# Shaping a nanobody against a phosphohistidine phosphatase

A surface that mixes exposed hydrocarbon with charged groups poses two problems: a binder must cover the nonpolar atoms, and it must compensate the polar ones for the water they lose. The site on this phosphohistidine phosphatase from Alphaproteobacteria was such a surface, with leucines, prolines and glutamates on helices beside loops bearing basic residues.

Target sequence: MKTLTLLRHAKAGWGERGSPDFDRPLNEKGRRAARAMGRAMRDAALGFDLVVASPAARVTETLEGAGEGYGTAFDPVWDRRAYLAAPEVLLEIVQATDDAVDTLLIVGHNPGLELLTLHLTSEEDGGELRAAVLEKYPTGTLAEIHLPVDRWRDAAEGKGTLRRFLRPRDLDAALGPDGD

Starting nanobody: QVQLQESGGGLVQPGGSLRLSCAASGFTVSSYIMYWVRQAPEKGLEWVSTISLTEEFIYYKDSVKGRFTVSRDNAKNTLYLQMNSLKPEDAAQYYCAKDPGGEYYDSDDDYYFDYRGQGTQVTVSS

Every structure and outcome below reflects a computed view of the interface, not a laboratory measurement. Residues are numbered sequentially along each chain, without an antibody numbering scheme. All mutations were in the binder, and each trial was compared with its parent, the best design up to that point.

## The CDR1 and CDR2 face

Once Y35E and T54I were made, the predicted interaction with the target was undermined. Binder Y35 in CDR1 had grazed target P111, whereas glutamate found no steady partner. In CDR2, isoleucine kept the packing and backbone hydrogen bond of T54 to target E88 but lacked the hydroxyl for the second bond. Either change could have been responsible, and neither was kept.

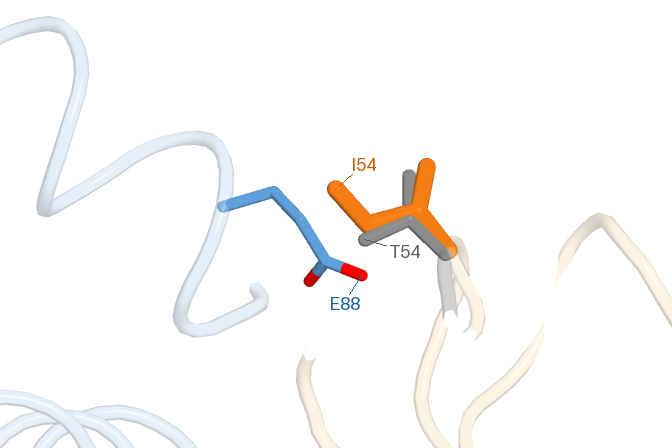
T54I beside target E88, with the old side chain in gray, the new one in orange and target residues in blue. Each close-up shows one of several predicted models, with close polar atoms joined by dashes; only those that persist from model to model count as bonds in the text.

The I33W variant was predicted to lose a great deal of affinity. Binder I33 in CDR1 had rested against target P111 and L115, a nonpolar surface suited to an aliphatic side chain. With tryptophan the binder could not be placed reliably, which suggested that the indole was too large for the space.

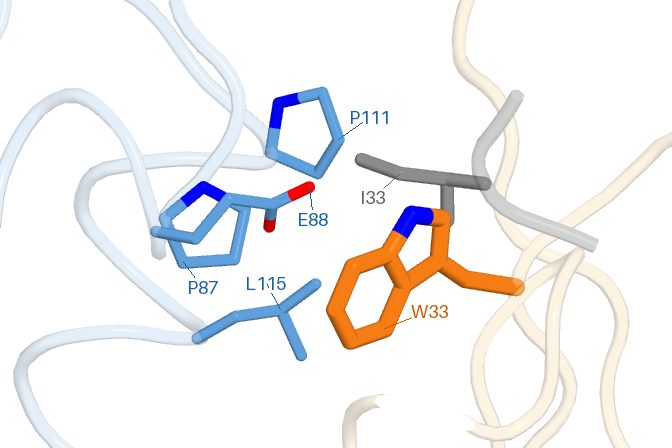
I33W among target P87, E88, P111 and L115.

## CDR3 and the edge of CDR2

In the D106N variant, the modelled interaction was strengthened. Binder D106 in CDR3 had only brushed target R8 and T139, and asparagine made no lasting contact, although the binder shifted on the target. Removing a charge from this acidic loop may have helped, but the contacts did not explain the gain. This variant became the parent.

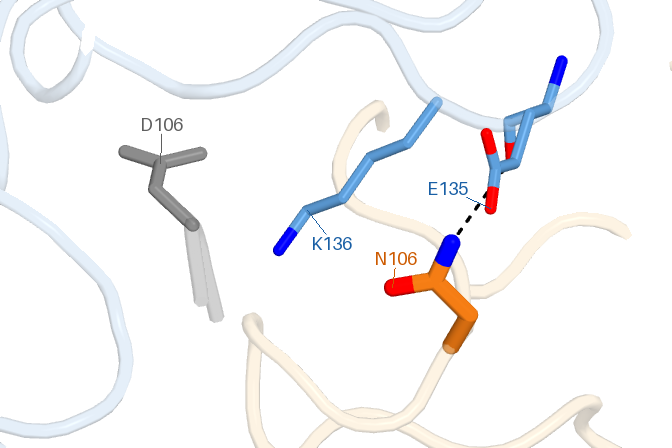
D106N near target E135 and K136, with the old binder superimposed on the new pose.

With Y105R introduced, the computed affinity held steady. Neither tyrosine nor arginine at this CDR3 position engaged the target consistently, so there was apparently little to lose. The parent was retained.

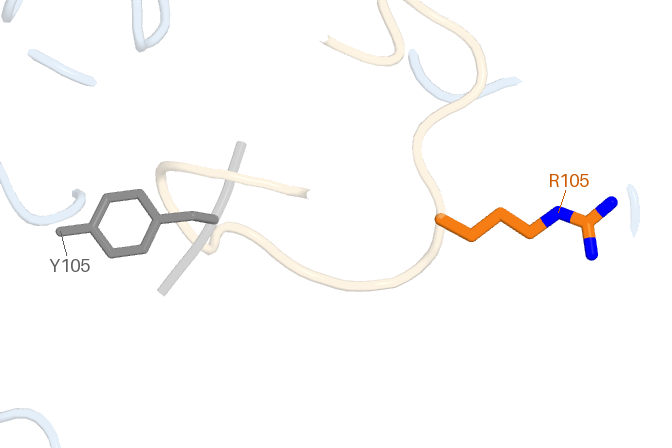
Y105R, with the old binder superimposed on the new pose and no target residue near enough to draw.

With E56T and G102L, the binder was expected to bind less avidly. Binder position 56 in CDR2 stayed at the fringe of target H119, position 102 in CDR3 traded a glancing contact with target L84 for one with D21, and binder F57 gained packing against target L115. These contacts did not account for the loss, though leucine may have restricted a loop that relied on glycine's flexibility. The pair was discarded.

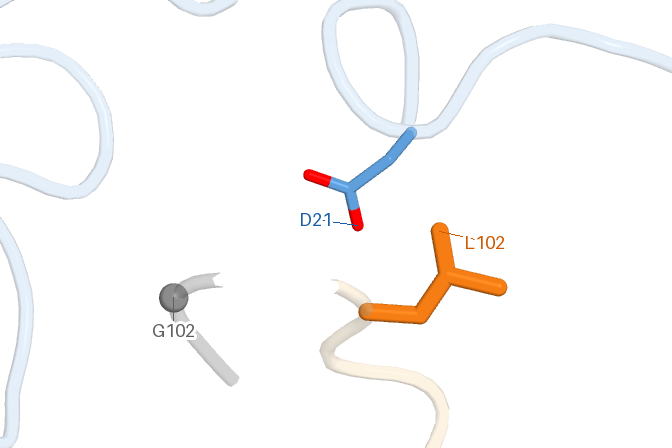
G102L near target D21, with the old binder superimposed on the new pose.

Predicted affinity after L53K was sharply reduced. Binder L53 in CDR2 had packed against target A86 and E88 while its backbone hydrogen-bonded to E88. Lysine might seem a natural partner for that glutamate, yet no dependable binding pose emerged. The position probably needed nonpolar packing more than a complementary charge.

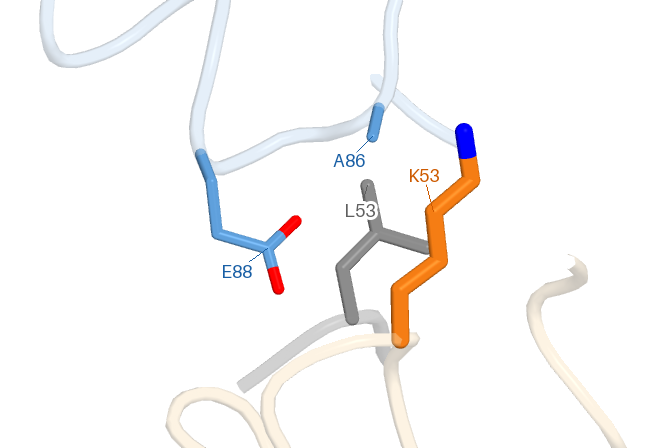
L53K beside target A86 and E88.

Once N106G and D114A were made in CDR3, the predicted interaction was strengthened. Glycine only skimmed target W14 and R24, and binder position 114 had no steady contact before or after. The new packing appeared elsewhere: binder Y105 met target D21 and R24, and framework W47 met target L134. The loop may have settled differently, though neither mutation could be credited alone. Both were carried forward.

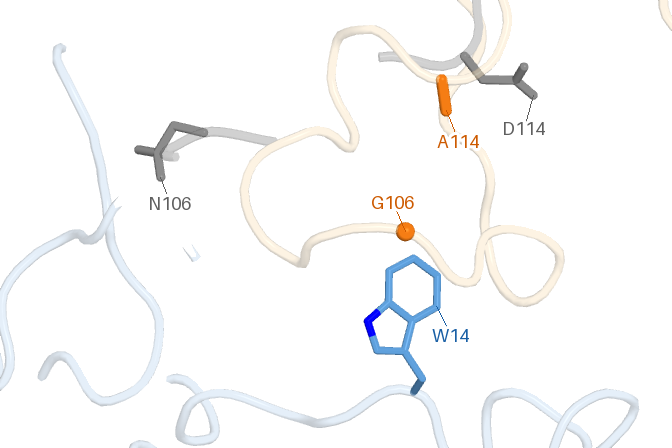
N106G and D114A with target W14, the old binder superimposed on the new pose.

## The helical patch and its surroundings

The variant with S52G and D99E was predicted to lose much of its affinity. Binder S52 had packed against target P87 and hydrogen-bonded to E88, whereas glycine, lacking a hydroxyl, kept only a faint contact with E88. In CDR3, the longer glutamate largely gave up the packing of binder D99 against target P111. The trial could not apportion the damage.

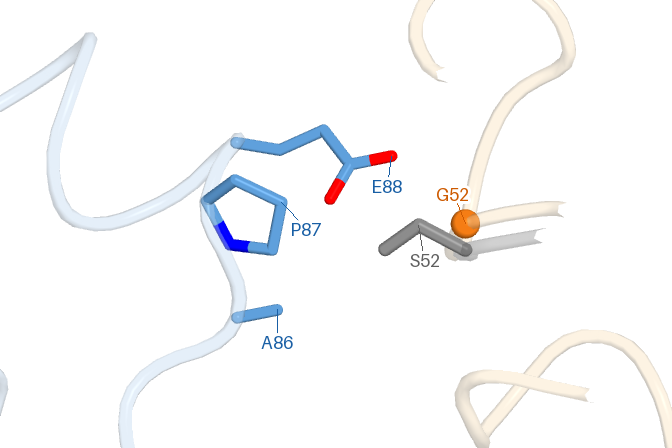
S52G beside target A86, P87 and E88.

In the variant with E55D and Y105R, the modelled interaction was preserved. Neither acid at binder position 55 held a target contact. Binder Y105, however, now lay against target W14, P20, D21 and R24 and hydrogen-bonded to the backbone of S19 and D21, while arginine merely grazed W14. The contacts did not explain why this loss cost so little. The parent stayed in place.

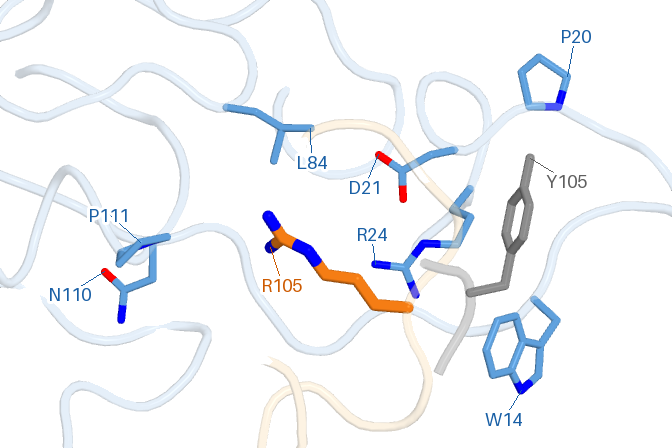
Y105R with nearby target residues, including W14, P20, D21 and R24.

With S31E and E56R introduced, the computed affinity held steady. Binder position 31 in CDR1 remained without a steady partner, and arginine at 56 made only passing contact with target L91 and H119. Both positions seemed peripheral enough to tolerate a change of charge. Neither mutation was adopted.

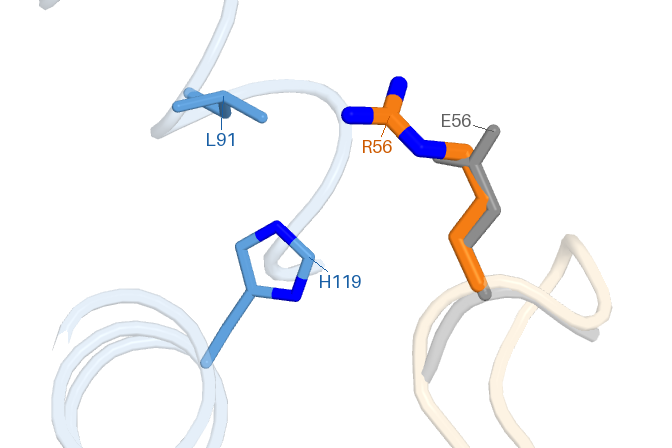
E56R near target L91 and H119.

With S52G and G102A, the binder was expected to bind less avidly. Glycine at 52 again forfeited the packing against target P87 and the hydrogen bond to E88. Alanine at 102 packed against target D21, where glycine had only brushed D21, Y83 and L84. Binder I33 also reached target P87, and binder D109 formed a salt bridge with target K11. The missing serine plausibly outweighed these additions, but S52G was never tested alone.

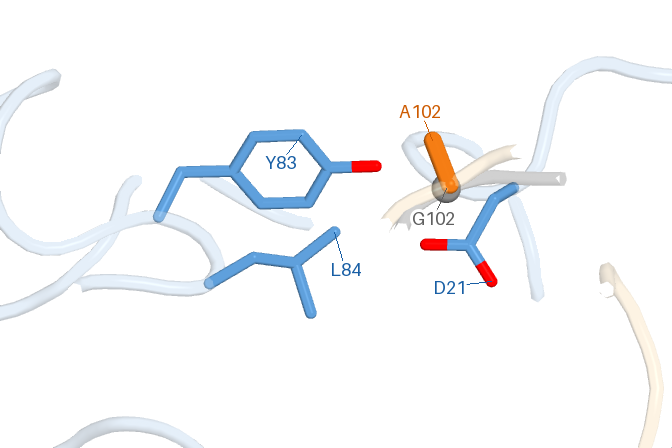
G102A beside target D21, Y83 and L84.

Predicted affinity after T50W and F57R was greatly reduced. In the parent's CDR2, T50 had covered target L115, and F57 had lain across target P87, E88 and H119. The variant adopted a different pose, with tryptophan against target A86 and P111 and arginine in a salt bridge with E88. Added bulk, loss of the phenyl ring, or both may have disrupted the original fit.

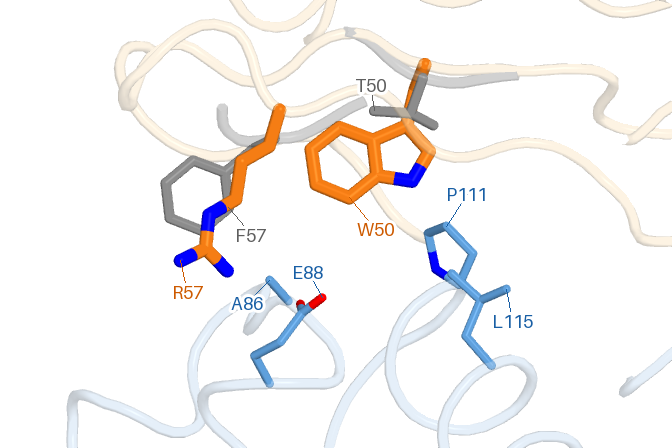
T50W and F57R with target A86, E88, P111 and L115, the old binder superimposed on the new pose.

Once I33S and G106F were made, the predicted interaction was severely undermined, and no reliable pose remained. Small, polar serine was unlikely to replace the packing of binder I33 against target A86, P111 and L115. Phenylalanine, meanwhile, put a large ring where glycine had just reached target W14 and R24. Either might have unseated the binder.

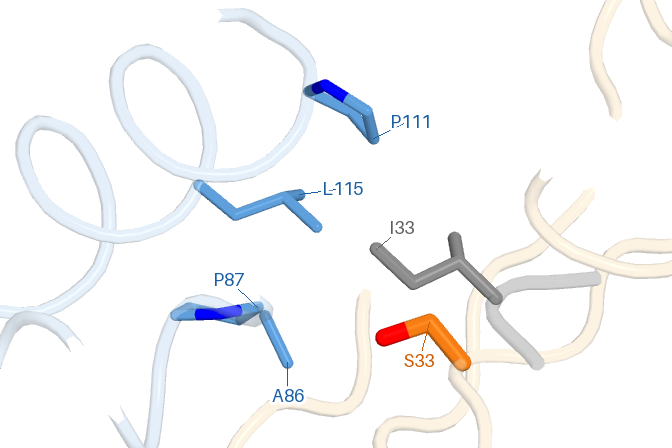
I33S among target A86, P87, P111 and L115.

## CDR3 around target P111

The D99E variant was predicted to lose affinity. Packing against target P111 dwindled to a touch, and three other packing contacts disappeared: binder W47 with target L134, binder Y59 with target H119, and binder Y105 with target D21. Because the charge was unchanged, the extra methylene was the likely cause. The loss was smaller than with S52G and D99E together, implying that S52G had contributed there.

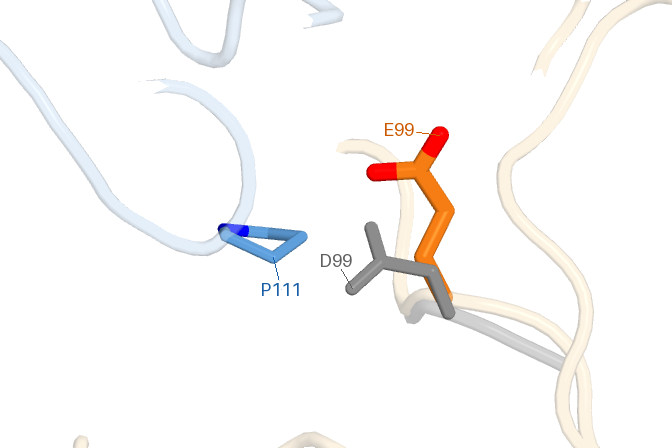
D99E beside target P111.

In the Y111N variant, the modelled interaction was preserved. Asparagine gave up the tyrosine's packing against target N110 and P111, and binder D108 lost its hydrogen bonds to target R8 and A12 and its salt bridge with R24. In exchange, binder S107 met target G13, and binder D109 packed against target H9 and made a backbone hydrogen bond to R8. The loop appeared to compensate by rearranging. The mutation was not kept.

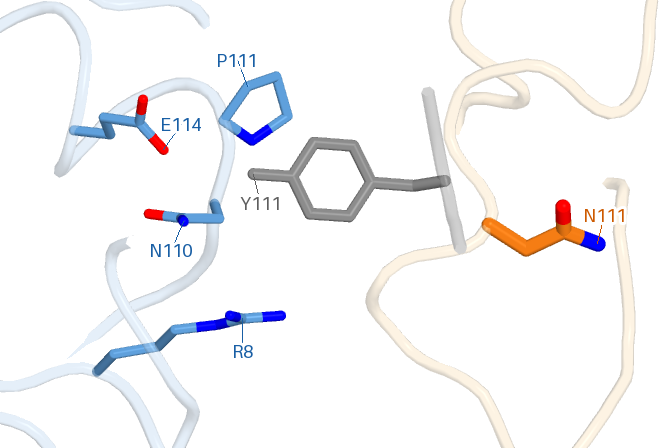
Y111N with target R8, N110, P111 and E114.

## The whole interface

The best design came from the trial of N106G and D114A, and so differed from the start by D106G and D114A. It was predicted to bind far better than the starting nanobody, with moderate confidence in the modelled interface.

Final nanobody: QVQLQESGGGLVQPGGSLRLSCAASGFTVSSYIMYWVRQAPEKGLEWVSTISLTEEFIYYKDSVKGRFTVSRDNAKNTLYLQMNSLKPEDAAQYYCAKDPGGEYYGSDDDYYFAYRGQGTQVTVSS

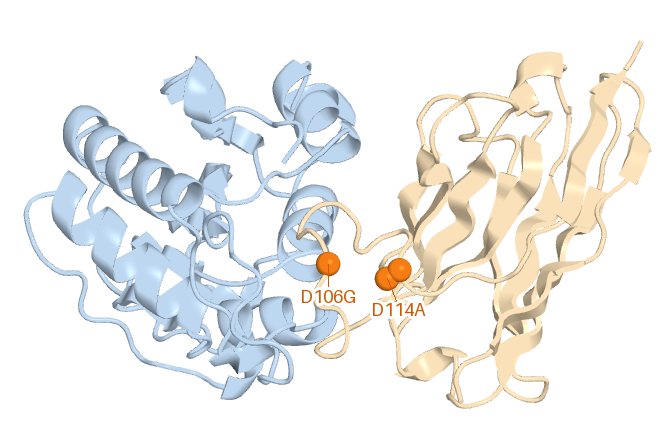
The final complex, with the target in pale blue, the binder in pale orange and the side chains that differ from the start as orange spheres.

The predictions favored a close fit over the target's helical patch. This meant a medium-sized aliphatic side chain at binder position 33 against target P111 and L115, leucine at binder 53, and small hydroxyl side chains at binder 52 and 54 to hydrogen-bond with target E88. Compact T50 and aromatic F57 and Y59 completed this face of the binder, although the evidence for positions 50, 52, 54 and 57 came from paired mutations, and Y59 was never varied.

In CDR3, the predictions favored the short aspartate at 99, an uncharged asparagine or glycine at 106 and, alongside that glycine, alanine at 114. Binder D108 and D109 formed salt bridges with target R24 and K136, while binder Y105 and Y111 proved replaceable despite their contacts. The changes to avoid were tryptophan at 33, lysine at 53, a longer acid at 99 and, less certainly, any that stripped hydroxyls or nonpolar packing from the face covering the target's helices.